Substitutions in a minibinder against the magnesium and cobalt efflux protein CorC

The target is CorC from Gammaproteobacteria.

Target sequence: MNSEDRSGNGSSNRWLERISRMFGSEPQDKEEIYNLLKEASERELLDDDALSMMEGAMLVSERRARDVMTPRAKLEVVRAADDLDEVLRVAIDSAHSRMPVIGEDVDEVLGMLLSKDLLPFFQKQQRDRFDINEVMREALFVPEAMRLNQLLKNLKKSRNHMAVVVDEYGSTAGVVTLEDLLEQIVGEIEDEHDIPEEDEVNPVT

Starting binder sequence: SSSSSSSRAAAFLILVLGLFAVRLSPAYKRYRRALEDPGASEDEIDELEDEVADQVQAVIDVYEELIQ

Modelled complex:
Amino acid sequence: MNSEDRSGNGSSNRWLERISRMFGSEPQDKEEIYNLLKEASERELLDDDALSMMEGAMLVSERRARDVMTPRAKLEVVRAADDLDEVLRVAIDSAHSRMPVIGEDVDEVLGMLLSKDLLPFFQKQQRDRFDINEVMREALFVPEAMRLNQLLKNLKKSRNHMAVVVDEYGSTAGVVTLEDLLEQIVGEIEDEHDIPEEDEVNPVT
Amino acid sequence: SSSSSSSRAAAFLILVLGLFAVRLSPAYKRYRRALEDPGASEDEIDELEDEVADQVQAVIDVYEELIQ
């Protein structure tokens, strides 16, 4: 049993042992787990990055697609009826890797367009071959109420990095990307912690 | 009756923290660097994004098992 492998690979093994000692009883729900994690951080048994990531994982179970989506009013889209020059302009100006392709309005999402799939059509010889219906990929549709852990599973299983969020009537409520979802898990937690730590004083000693 | 019930919660938490420290944090830092690197291709960024998603899912799965 080589449980004293503290040599070499940093302090993570030591604070894991500290956390193990901190648990005197099994937590019964997520509120107890959250409080134990906060207390461990206050006693310097966790580093701030580890705490932030674990808090992000806990928040994911409480949040839904509607809580993190880009709402309908802010979507940048490509229309199926747009010609190649307009499609390229929107892709370049938006700098998005993925965009919904819509029909007559935003409630008619036909698919998704990956900006990288436009690269062949920068060649003049290929421009006449552009057909957005063949270039676009199938869109993933998810309900507004889908919890983020299930949303993540669906994005991974489908290998889509974007989902169209629909309301109870089947209308487009928004879009969520895998990048946005991952940033919500990690980045939102860091934002919560960054501001209070700036005023913590350690200038003297 | 193979009972280490108070140790079970601690063991799951330690496992989650180990997954974070060894896998998720380094994967996320690589992904963030690639997002800021003009030389990184979209395919490279997508692969790094998939790796981060896998590690985030692993953390969530362990956490969800802990609270059941």

All structures and binding outcomes described here are computed predictions, and none has been measured.

S5->H in the binder is expected to leave affinity for the target about intact. Neither side chain at this N-terminal position makes a steady contact. The pose shifts, and binder Q57, Y63 and I67 lose contacts with target K156, I33 and K30, respectively. The starting design remains the incumbent.

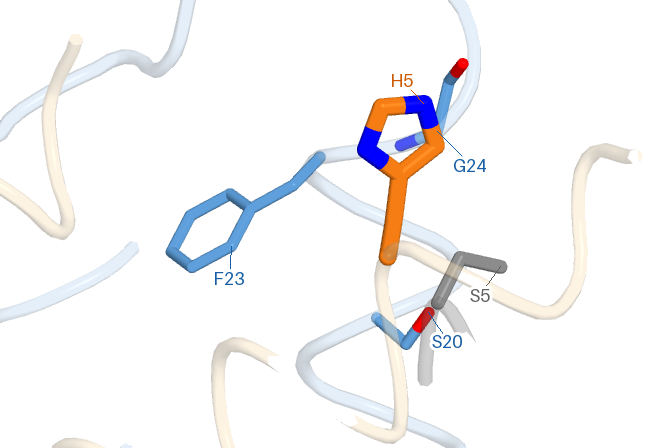
S5->H near target S20, F23 and G24, with the old binder superposed on the new pose, the old side chain gray, the new one orange and target residues blue. Here and below, any dashes link polar atoms that lie close in one sampled model; the description keeps to bonds found in a majority of the models.

In this model, Y28->Q with Q57->R appears to leave the binder far worse at binding. In the incumbent, Y28 rests on target V186, and Q57 lies along target L152, K153 and K156. The mutant cannot be placed reliably and is dropped. Losing an aromatic ring and putting arginine beside lysines are both plausible causes.

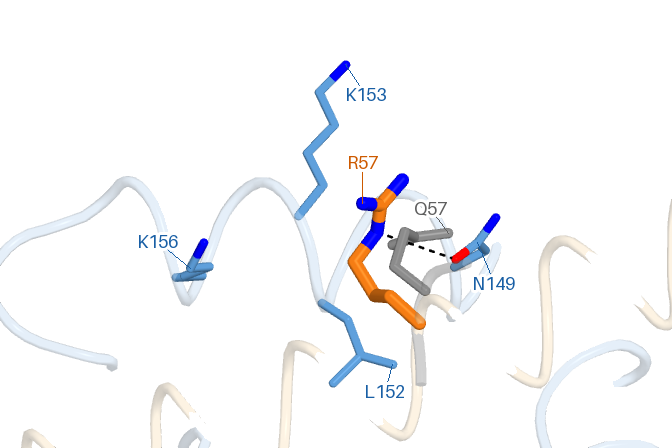
Q57->R with target N149, L152, K153 and K156.

In the event of A53->E, affinity will probably fall sharply. Binder A53, in the second helix, fits against target K156 and L178, whereas the mutant has no dependable pose. The site may be too tight for a larger side chain, even one whose charge complements the lysine. Alanine stays.

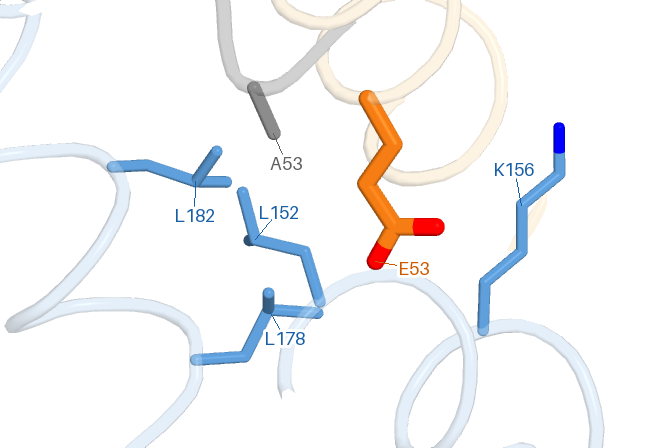
A53->E with target L152, K156, L178 and L182.

If G18->V and V22->R are made, binding is likely to be better. Neither original residue in the first helix touches the target steadily. V18 now meets target W15 and L46, while R22 contacts L46 and hydrogen-bonds to the backbone of target L45. The pose shifts, bringing binder I14 onto target W15 and binder V59 onto target M54, although Q57 and I67 each lose some contact. Added nonpolar contact and the hydrogen bond may both contribute. This mutant becomes the incumbent.

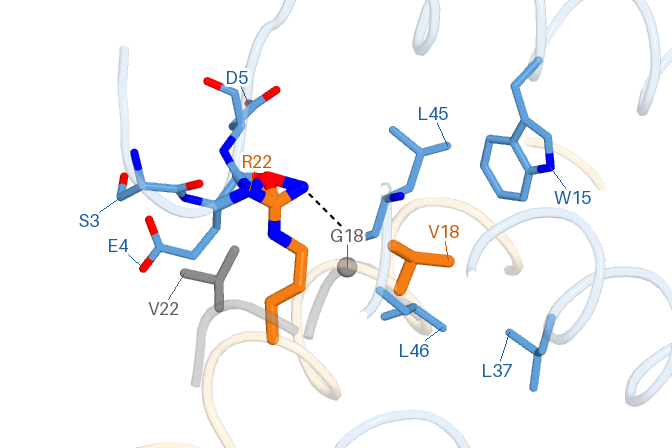
G18->V and V22->R with target W15, L37, L45 and L46, the old binder superposed on the new pose.

Looking at K29->F, the predicted binding verdict is unfavorable. Binder K29 forms a salt bridge with target D49. Phenylalanine still touches that aspartate but cannot pair with its charge, which probably explains the decline. Lysine is retained.

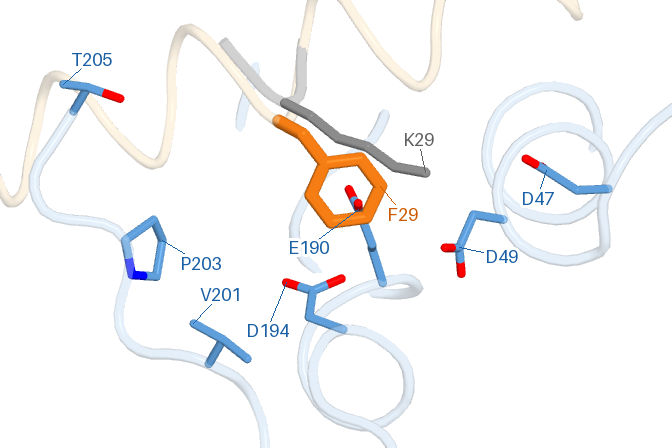
K29->F with target D47, D49, E190 and D194.

A10->L with E49->Y in the binder is expected to lower affinity greatly. A10 touches target F23. Binder E49 hydrogen-bonds to target H161 and lies against target L178 and E179, despite sharing the latter's charge. No trustworthy pose emerges for the mutant, so added bulk at either site or the lost hydrogen bond could be responsible. Neither substitution is kept.

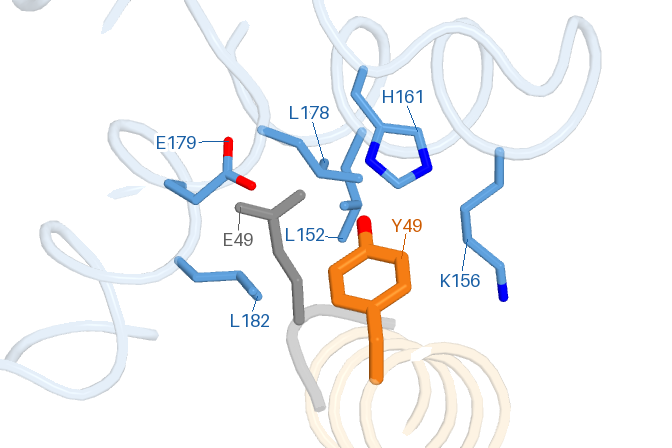
E49->Y with target K156, H161, L178 and E179.

In this model, I67->L appears to leave the binder better at binding. Near the end of the second helix, I67 only grazes target Q28 and I33, whereas leucine settles against target D29, K30 and I33. Binder Y63 also gains contact with target L37 and M54, including a hydrogen bond to the M54 backbone. Because the two residues are isomers, the benefit presumably comes from shape, with leucine branching farther from the backbone. This mutant becomes the incumbent.

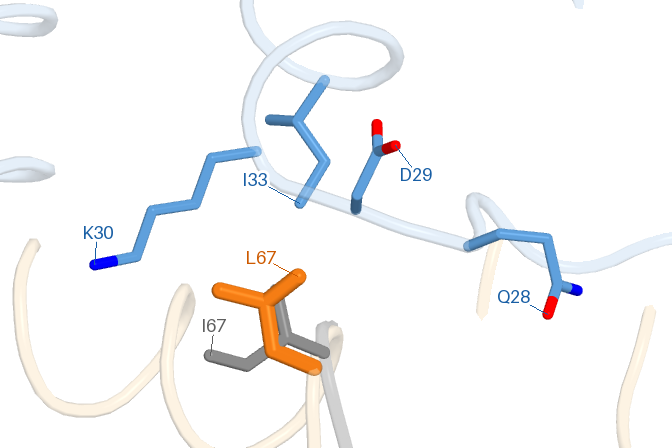
I67->L with target Q28, D29, K30 and I33.

In the event of S6->R with I60->M, affinity will probably decrease. R6 turns a marginal contact with target E26 into a salt bridge, but binder position 60 exchanges the nonpolar target V60 for the polar N149. Binder Y63 also loses target L37 and its hydrogen bond to M54. These losses may outweigh the new charge pair, and the incumbent stands.

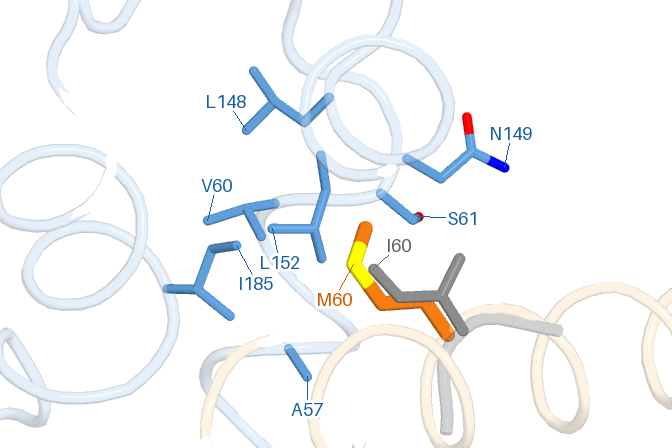
I60->M with target A57, V60, N149 and L152.

If S4->H and Q57->F are made, binding is likely to be much poorer. Binder position 4 has no steady contact in either form. F57 keeps target K153 and K156 but loses L152, while binder A53 loses target K156 and Y63 loses its hydrogen bond. A ring may fit poorly at position 57, although that substitution is not tested alone. Both are discarded.

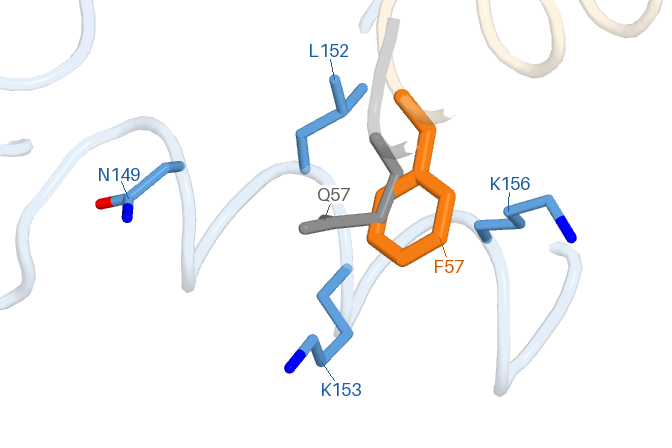
Q57->F with target N149, L152, K153 and K156.

Looking at A21->G with L24->K, the predicted verdict is strongly unfavorable. Binder A21 and L24 sit against target M54 and M53, respectively, and neither replacement holds a steady contact. The pose shifts, and binder I14, L17 and V18 lose nonpolar partners, though some other contacts form. The methionines probably need nonpolar neighbors, and glycine may also loosen the helix. The incumbent is unchanged.

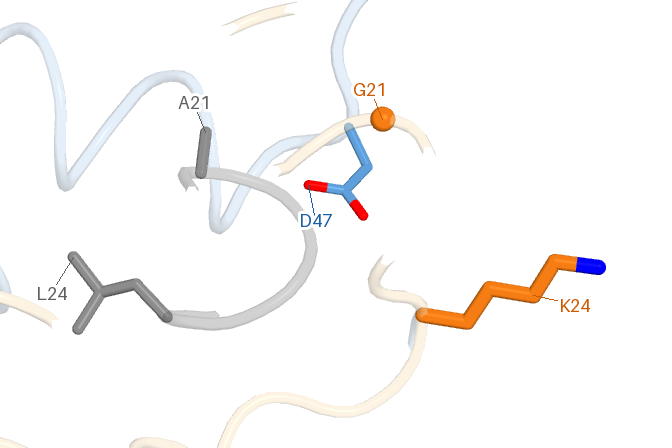
L24->K and A21->G with target D47, the old binder superposed on the new pose.

I14->V with A53->V in the binder is expected to lower affinity substantially. V14 keeps target W15 and I19 but trades L36 for F23, and V53 adds target L182 to the contacts alanine makes. Nearby, binder E42, D43 and D46 lose their polar bonds to target K116 and R98. As with glutamate, extra bulk at position 53 may displace the helix, though V14 could share responsibility. Neither is carried forward.

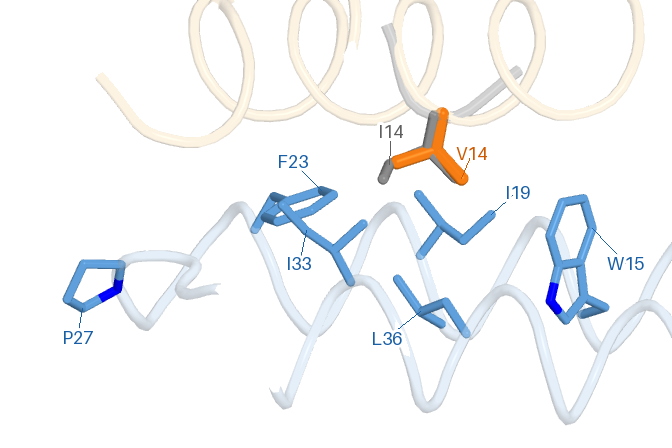
I14->V with target W15, I19, F23 and L36.

In this model, L35->M appears to leave the binder about as good at binding as before. Both side chains rest on target E179, as suits a conservative exchange. Target K116 loses its backbone hydrogen bond with binder E42 and gains a salt bridge with binder D46. The incumbent keeps leucine.

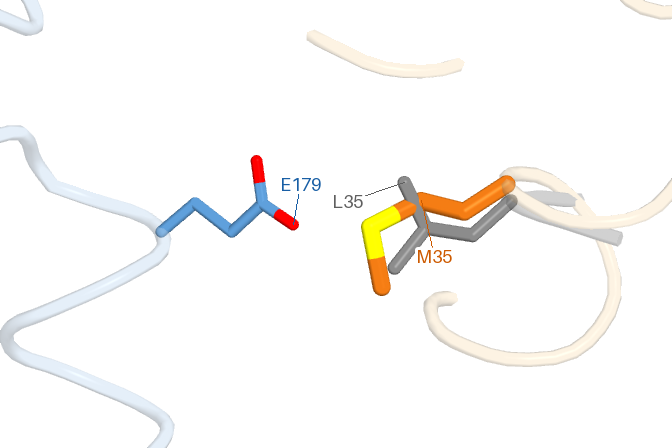
L35->M with target E179.

In the event of R22->F with E64->L, affinity will probably drop steeply. Binder R22 and E64 hydrogen-bond to the target's L45 backbone and N149, respectively, and neither nonpolar replacement can do so. L64 still touches N149, but F22 meets target V186 in a shifted pose, where binder I14 and L17 lose nonpolar contacts. The missing hydrogen bonds may help set the binder's position. The mutant is set aside.

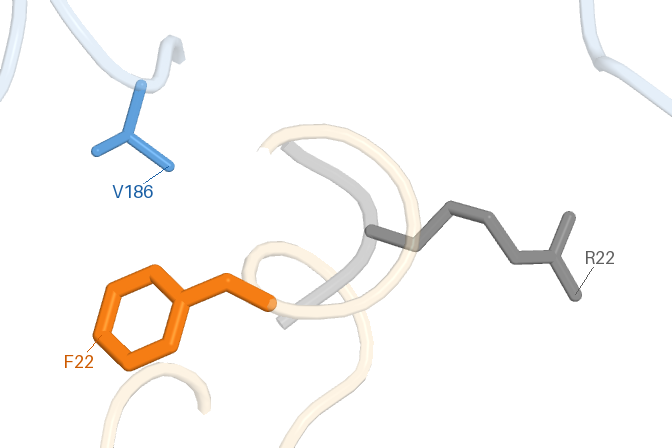
R22->F with target V186, the old binder superposed on the new pose.

If D50->F is made, binding is likely to be poorer. Binder D50 forms a salt bridge with target R159 and a hydrogen bond with target H161. The ring touches both, along with target K156 and L178, but supplies neither bond. Broader contact seems a poor substitute for charge pairing on this basic patch, and aspartate stays.

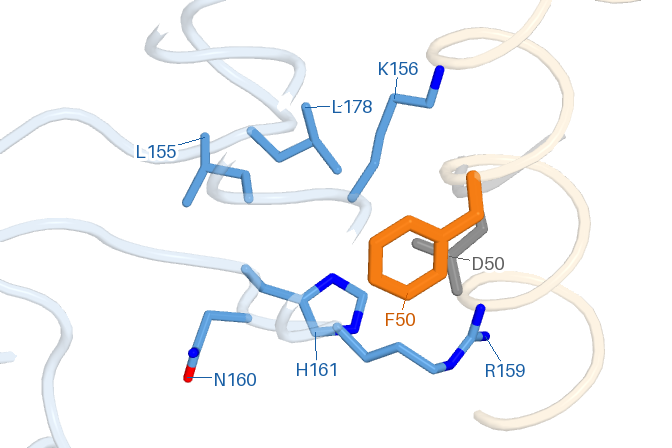
D50->F with target K156, R159, H161 and L178.

Looking at L66->W, the predicted verdict is unfavorable. Tryptophan preserves leucine's contact with target I33 and also reaches target P27. Elsewhere some contacts form, while binder I14, E42 and Y63 lose contact with target I19, the K116 backbone and L37, respectively. The large ring may disturb the overall fit, but the local contacts do not explain the result. Leucine remains.

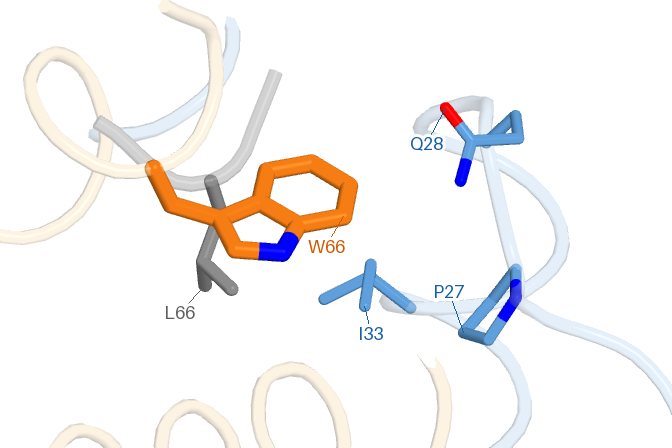
L66->W with target P27, Q28 and I33.

L24->F with D43->N in the binder is expected to lower affinity. F24 extends from target M53 to D49, A50 and V186, but binder S25 and Y28 lose their hold on M53. N43 replaces a salt bridge to target K116 with a neutral hydrogen bond. Crowding, the lost charge or both may account for the outcome, and neither substitution is adopted.

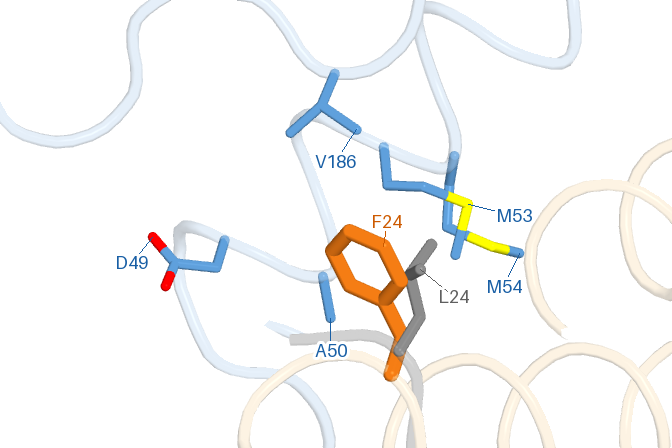
L24->F with target D49, A50, M53 and V186.

The best design overall carries G18->V, V22->R and I67->L. It is predicted to bind far better than the starting design, and its interface is modelled with confidence.

Final binder sequence: SSSSSSSRAAAFLILVLVLFARRLSPAYKRYRRALEDPGASEDEIDELEDEVADQVQAVIDVYEELLQ

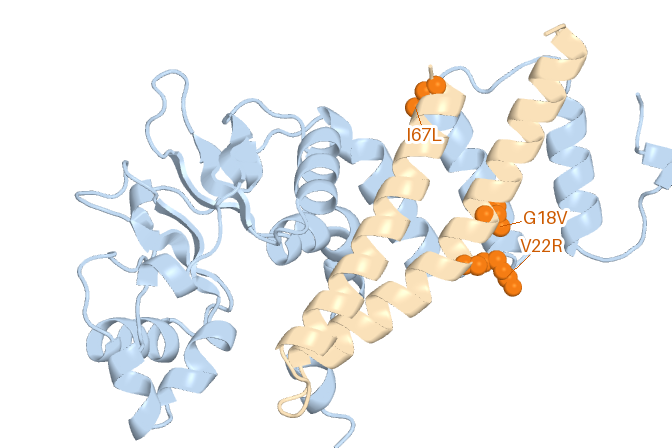
The final complex, with the target pale blue, the binder pale orange and the side chains that differ from the start as orange spheres.

The predictions favor a binder that covers CorC's nonpolar surface with moderately sized side chains. In the first helix, binder I14 and V18 meet the target's W15 region, and L17, A21 and L24 cover target M53 and M54, with Y28 reaching V186. In the second, a small A53 sits by target L178, I60 meets target V60, and Y63, L66 and L67 gather around target I33. The clearest single gain is leucine in place of isoleucine at position 67.

The predictions also favor matched polar partners: binder K29 for target D49, and the acidic binder D43, D46, D50 and D54 for target K116, R98, R159 and K156, respectively. Binder R22, E49 and E64 supply hydrogen bonds, and glutamine remains preferred at position 57, although the evidence for these comes from paired substitutions. Binder positions 5 and 35 tolerate the changes tried. The models argue against enlarging A53, stripping nonpolar cover from the methionines, and introducing aromatic rings at the expense of salt bridges or merely to touch more of the target.